The target is bacterial 3-dehydroquinate dehydratase: MTKILILHGAGMNMRGKSQISTFGTQTLEDYDKQITEYANQLGVEIELFHSNIEGEVVNKLYEGHEGDVDAALINPAGYSNGYPALLAAIAQVEYPVFEIHISNPASRGGTSQVSGPCKGVIAGFGLYGYYLGMSGVLEAL

The starting binder is a nanobody, numbered sequentially along its chain: QLQLVESGGGLVQAGGSMRLSCAASRNIRHFTMGWHRQAPGKQRELVAKISKRRTEYADSVKGRFTISRDNTKNTVYLQMNSLKVEDTAVYYCAAVSVKTMDLYWGQGTQVTVSS

Predicted structure:
């Protein structure tokens, strides 16, 4: 079974708890439920992980490299810019990492340095972006 | 870098069997591995490939050839059964990084099928 690591970036624990007008009422727990449903539909094993500590996300990526992770999806959120250790980890692991965004940050002038070492980017499809990402992983593997 | 070394080729009678091996210099877990062949005067063609969960075969070899991998030994195999004269070729091991799409080739091993 294909194993995909799902990484939630800095501040995503606050979805549904702040910035409601921007991000809506769905919590990170709601995100995880939907992502799990998509994984079940696609026959993919997932590991969900969130941390506001860059080093913990970096370590999780390296754990996946040493283990049985086939690919990762990352919504960088607060890690989008200024985190060279994360960029280095994404570049160094031998499995592909794809960047996922709920909205399209480029439409608001936003940037993400994480896009550079990632194999691909999916943005603007809401949570369905995770379905698209996992489906794309299955084709790429 | 990844180095690939094929072995197991040689002369075999039509209808016979042969197993090719490809030893990789390091872990192949994150590679799509494959076998290609090139007969004299022809272009190199895909014979079989194996990713983590999928195998793919050229139509000309389906049901006769089986690709497999042993990641603990960093080795890929091609079991060739019911060999035909038209299977005569140099067989090459190939590896494609799933992340970068970088392509690596072995030196090849000759398979000759006599009638």
């Amino acid at each position: 079974m294909t194993k995909i690591l799902i990484l939630h970036g800095a501040g995503m624990n606050m979805r549904g708890k702040s910035q409601i007008s921007t991000f809506g009422t769905q919590t990170l727990e709601d995100y995880d439920k939907q992502i799990t449903e998509y994984a079940n539909q696609l026959g993919v094993e997932i590991e969900l992980f969130h941390s506001n500590i860059e080093g913990e996300v970096v370590n999780k990526l390296y754990e996946g490299h040493e283990g049985d992770v086939d690919a990762a999806l990352i919504n960088p959120a607060g890690y989008s810019n200024g985190y060279p250790a994360l960029l280095a980890a994404i570049a160094q692991v031998e499995y592909p990492v794809f960047e996922i965004h709920i909205s399209n940050p480029a439409s608001r002038g936003g940037t993400s340095q994480v896009s550079g070492p990632c194999k691909g980017v999916i943005a603007g499809f809401g949570l369905y972006g995770y379905y698209l990402g996992m489906s794309g992983v299955l084709e790429a593997l | 870098q990844l180095q690939l070394v094929e072995s197991g080729g040689g002369l075999v009678q039509a209808g016979g069997s042969m197993r090719l091996s490809c030893a990789a210099s390091r872990n192949i877990r994150h590679f799509t591995m494959g076998w290609h062949r090139q007969a004299p005067g022809k272009q190199r063609e895909l014979v079989a490939k194996i990713s983590k969960r999928r195998t793919e075969y050229a139509d000309s070899v389906k049901g006769r050839f089986t690709i497999s991998r042993d990641n603990t030994k960093n080795t890929v195999y091609l079991q060739m059964n019911s060999l035909k004269v038209e299977d005569t070729a140099v067989y090459y091991c190939a590896a494609v990084s799933v992340k970068t799409m970088d392509l690596y080739w072995g030196q090849g091993t000759q398979v000759t099928v006599s009638s």

All structures and binding effects described here are computed predictions, not laboratory measurements.

## Variant 1: position 29

True or false: changing R to Q at position 29, in CDR1, would cost the binder some predicted binding.

Result: False; predicted binding is about the same. R29 forms a salt bridge with target D70 and hydrogen bonds to the backbone of target D68 and V69. Q29 trades these for a hydrogen bond to the backbone of target G67, suggesting that the charge is dispensable. The starting design remains the template, the best design so far.

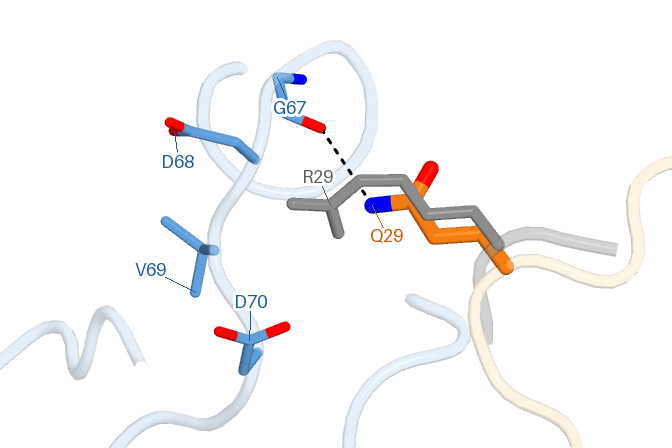
R to Q at position 29, with the old side chain gray, the new one orange, and target G67, D68, V69 and D70 blue. Dashes in these pictures mark polar contacts in a single prediction; the text follows the consensus of the predictions, so the two can differ.

## Variant 2: position 54

Does R to F at position 54, in CDR2, compromise binding relative to the template?

Result: No, predicted binding roughly matches it. R54 only grazes target E139, and F54 only grazes target L138 and L141, so little seems lost or gained. The edit is not kept.

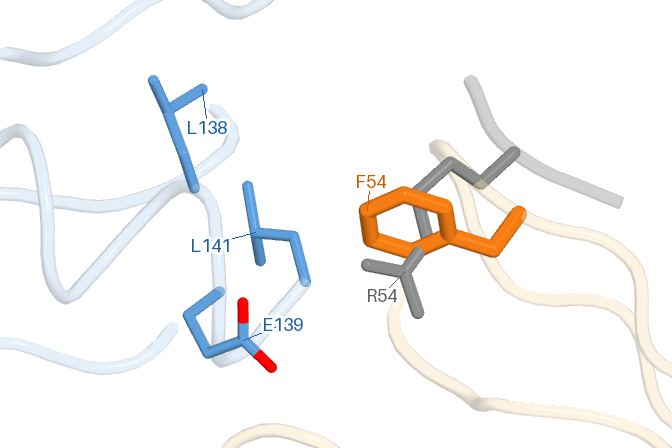
R to F at position 54, near target L138, E139 and L141.

## Variant 3: position 53

Compared with the template, does R to V at position 53, in CDR2, improve binding?

Result: Yes, predicted binding improves. R53 hardly reaches target T2, whereas V53 rests against target L141, and binder R54 gains a hydrogen bond to the backbone of target L138. A compact hydrophobic side chain probably suits this leucine surface better than a long, charged one. This variant becomes the template.

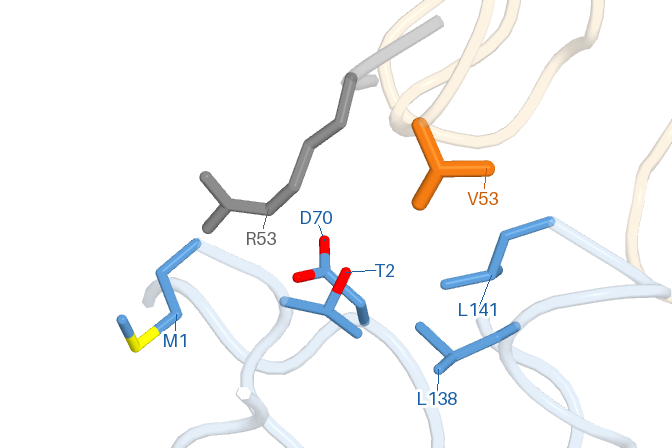
R to V at position 53, near target T2, L138 and L141.

## Variant 4: position 51

True or false: S to A at position 51, in CDR2, would cost some binding.

Result: True, predicted binding falls. S51 hydrogen-bonds to the backbone of target L141. A51 lacks the hydroxyl and only brushes that residue, and binder V53 loses its packing there too. Losing both contacts with nothing in return probably explains the decline. The template stands.

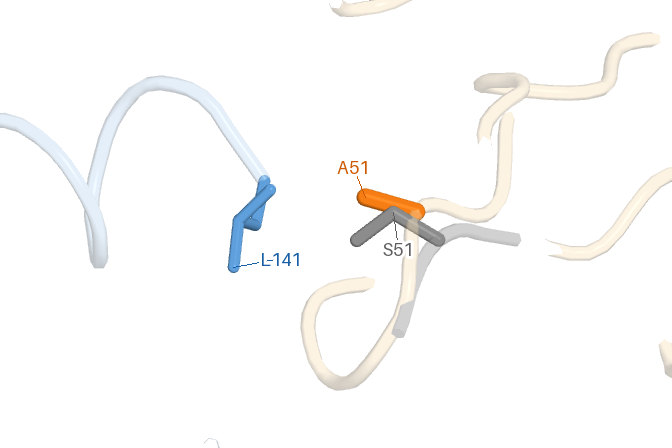
S to A at position 51, beside target L141.

## Variant 5: positions 29 and 53

Do R to S at position 29 and V to I at position 53 together compromise binding?

Result: Yes, predicted binding is far worse. In the template, R29 pairs with target D70 and V53 lies against target L141. The variant cannot be placed reliably on the target, so there are no new contacts to interpret, and neither edit can be singled out. Both are dropped.

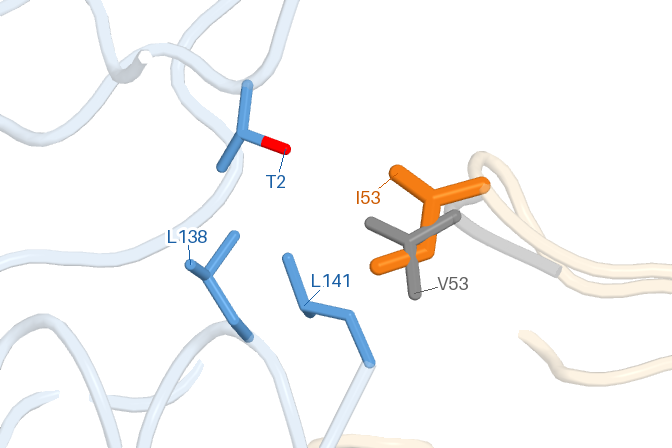
V to I at position 53, near target T2, L138 and L141.

## Variant 6: positions 29 and 54

Is binding improved by R to K at position 29 together with R to N at position 54?

Result: No, predicted binding declines. K29 exchanges arginine's contacts for a hydrogen bond to the backbone of target G67. R54 in this template hydrogen-bonds to the backbone of target L138, E139 and L141, while the shorter N54 makes no lasting contact. Binder V53 also loses its packing. A loosened CDR2 may be responsible, though this variant does not separate the edits. Neither is kept.

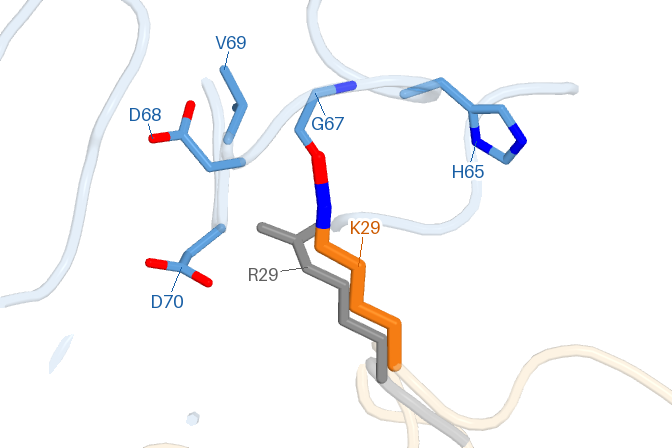
R to K at position 29, near target G67, D68, V69 and D70.

## Variant 7: position 101

True or false: M to D at position 101, in CDR3, would cost some binding.

Result: False; the binder gains predicted binding. M101 only skims target K119, whereas D101 forms a salt bridge with it. The negative carboxylate plausibly gives that lysine a partner that neutral methionine cannot provide. The edit joins V53 in the template.

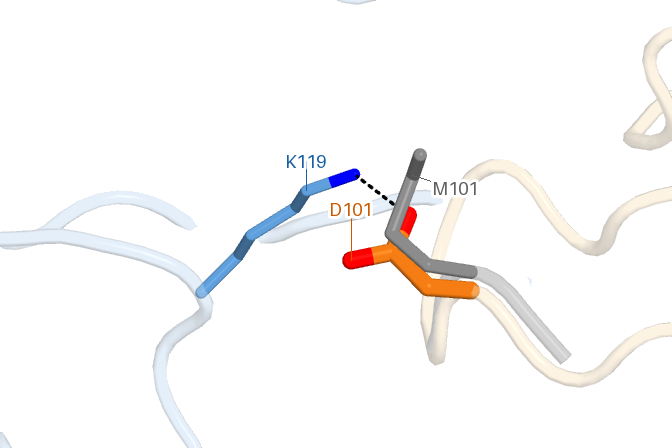
M to D at position 101, beside target K119.

## Variant 8: positions 54 and 98

Do R to F at position 54 and V to W at position 98, in CDR3, compromise binding?

Result: Yes, predicted binding is weaker. F54 gives up arginine's hydrogen bonds and the salt bridge it now makes with target E139. Like valine, W98 contacts target P96 and L141 and bonds through its backbone to target K119. Binder H30 gains a hydrogen bond to the backbone of target V69, but binder V53 and K99 lose packing against target L141 and Y95, respectively. R54 has more to lose than in variant 2, although tryptophan's bulk could also matter. The template is unchanged.

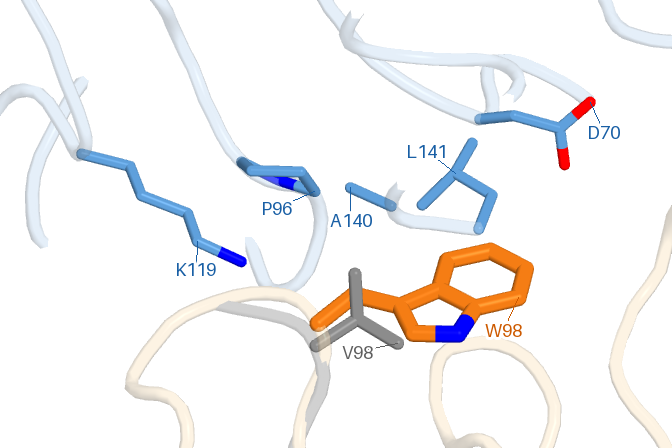
V to W at position 98, near target P96, K119, A140 and L141.

## Variant 9: position 99

Compared with the template, does K to L at position 99, in CDR3, improve binding?

Result: No, predicted binding drops sharply. K99 hydrogen-bonds to the backbone of target I90 and V93 and lies against target A91, V93, E94 and Y95. Leucine's side chain cannot donate hydrogen bonds, which may be why no dependable bound arrangement emerges. K99 stays.

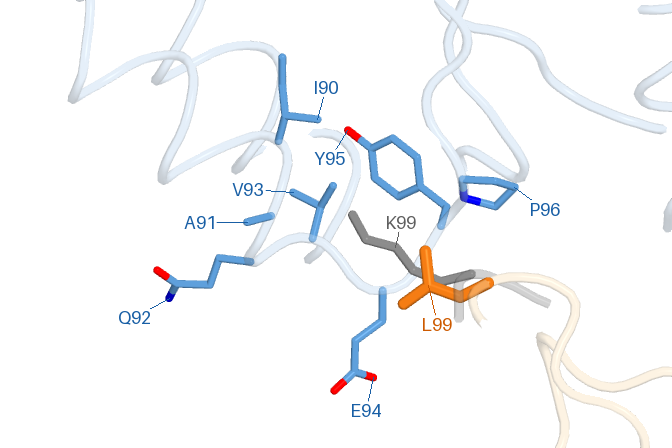
K to L at position 99, with target residues I90 through P96.

## Variant 10: position 55

True or false: T to I at position 55, in CDR2, would cost some binding.

Result: False; predicted binding is essentially retained. Neither side chain keeps a stable contact with the target, so the added hydrophobic surface apparently goes unused. The template keeps T55.

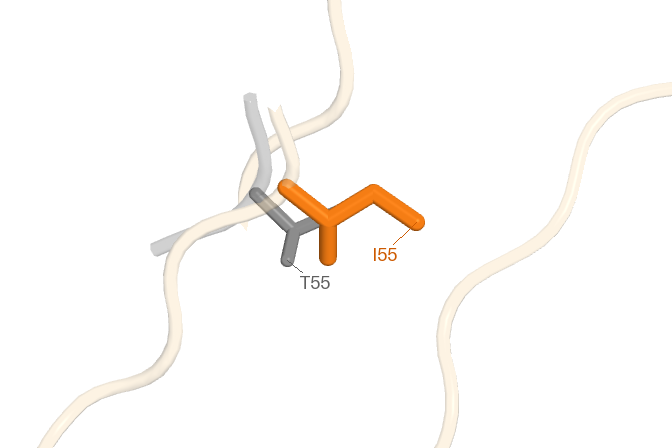
T to I at position 55, with no target residue close enough to show.

## Variant 11: position 29

Does R to K at position 29, on its own, compromise binding?

Result: No, predicted binding is about level. R29 hydrogen-bonds to the backbone of target G67, D68 and V69 and pairs with target D70, while K29 keeps only the G67 bond. This tolerance points toward N54 as the problem in variant 6, although the template has since changed. R29 stays.

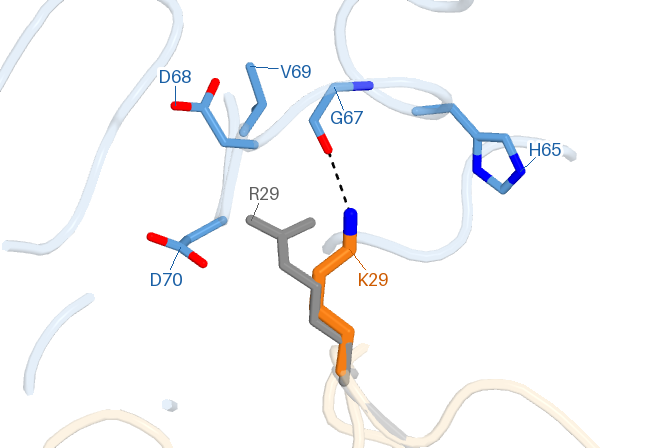
R to K at position 29, near target H65, G67, D68, V69 and D70.

## Variant 12: positions 52 and 101

Is binding improved by K to I at position 52, in CDR2, together with D to Y at position 101?

Result: No, predicted binding is much weaker. I52 lies against target D70 and L141 but loses lysine's salt bridge to D70. Y101 replaces the salt bridge to target K119 with packing and a hydrogen bond. Neutral contacts seem poor substitutes for these charge pairs, though each edit's share is unknown. Both are discarded.

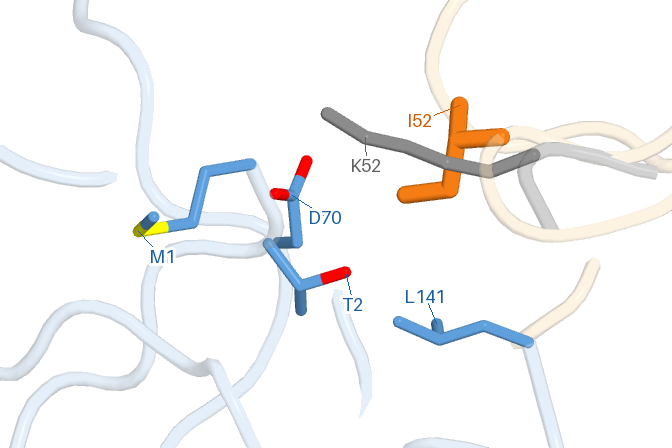
K to I at position 52, near target M1, T2, D70 and L141.

## Variant 13: positions 51 and 97

True or false: S to G at position 51, with S to L at position 97 in CDR3, would cost some binding.

Result: False; predicted binding increases. G51 loses serine's hydrogen bond to target L141, as alanine does, and binder R54 loses its earlier bonds to the target backbone. This time, however, binder V53 and R54 both gain backbone-to-backbone hydrogen bonds with target L141, and binder V98 gains packing against target A140. L97 lightly touches target E94, where S97 has no lasting contact. Glycine's flexibility may let CDR2 settle differently, but neither edit can take sole credit. Both enter the template.

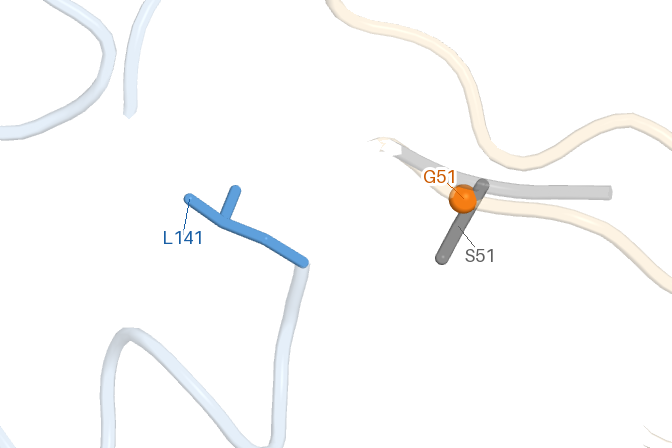
S to G at position 51, beside target L141.

## Variant 14: position 29

Does R to K at position 29 compromise binding relative to this new template?

Result: No, predicted binding is on a par. K29 again keeps the bond to target G67 and gives up arginine's contacts with target D68, V69 and D70. The contacts do not explain why this costs so little. The edit is not kept.

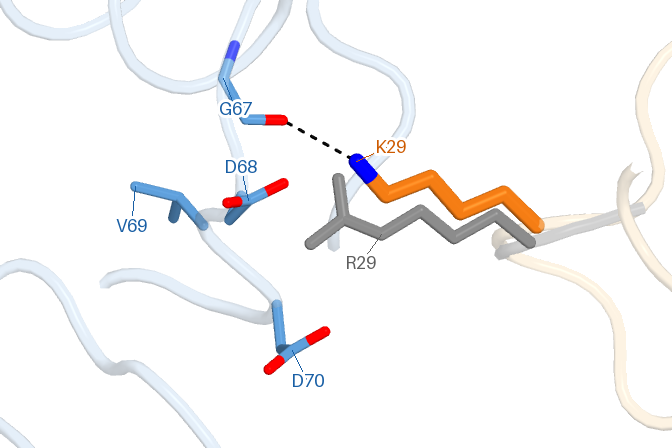
R to K at position 29, with target G67, D68, V69 and D70.

## Variant 15: position 99

Compared with the template, does K to R at position 99 improve binding?

Result: No, predicted binding declines. Both side chains hydrogen-bond to the backbone of target I90, A91 and V93 and lie against target A91, E94, Y95 and P96, so the contacts leave the difference unexplained. Arginine's broader tip may fit less comfortably. K99 stays.

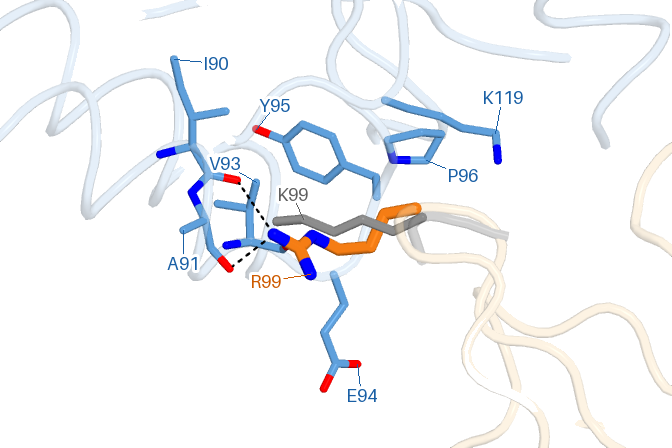
K to R at position 99, near target I90, A91, V93, E94, Y95 and P96.

## The best design

The best design is variant 13, predicted to bind far better than the start. It carries S to G at position 51, R to V at position 53, S to L at position 97 and M to D at position 101.

Its sequence is: QLQLVESGGGLVQAGGSMRLSCAASRNIRHFTMGWHRQAPGKQRELVAKIGKVRTEYADSVKGRFTISRDNTKNTVYLQMNSLKVEDTAVYYCAAVLVKTDDLYWGQGTQVTVSS

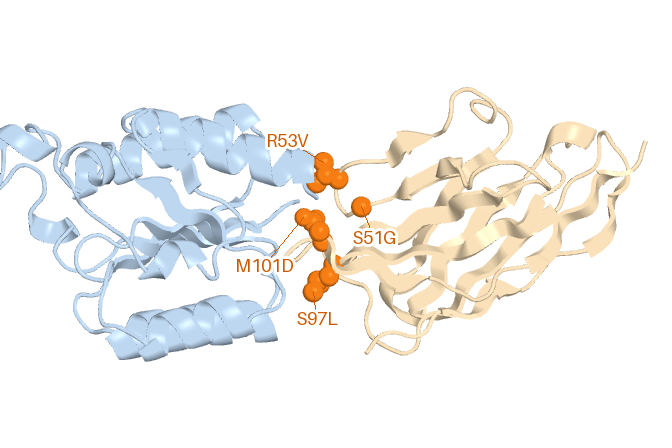
The final complex, with the target pale blue, the binder pale orange, and side chains that differ from the start as orange spheres.

## What does this target want from a binder?

In CDR3, the predictions favor lysine at position 99, reaching the target backbone where a helix ends around I90 to V93. They also favor aspartate at 101, opposite target K119, while valine at 98 covers target P96 and A140.

In CDR2, they favor a compact hydrophobic residue at 53 against target L138 and L141, with hydrogen bonds to the backbone of L141. Glycine at 51 is favored in combination with leucine at 97. Positive side chains at 52 and 54, facing target D70 and E139, also appear useful, although that evidence comes from paired edits.

In CDR1, R26 and H30 meet target E94 but go untested, and position 29 tolerates glutamine or lysine.

The predictions argue against replacing binder K99, even with arginine, against alanine at 51, and against trading the salt bridges at 52 and 101 together for neutral contacts.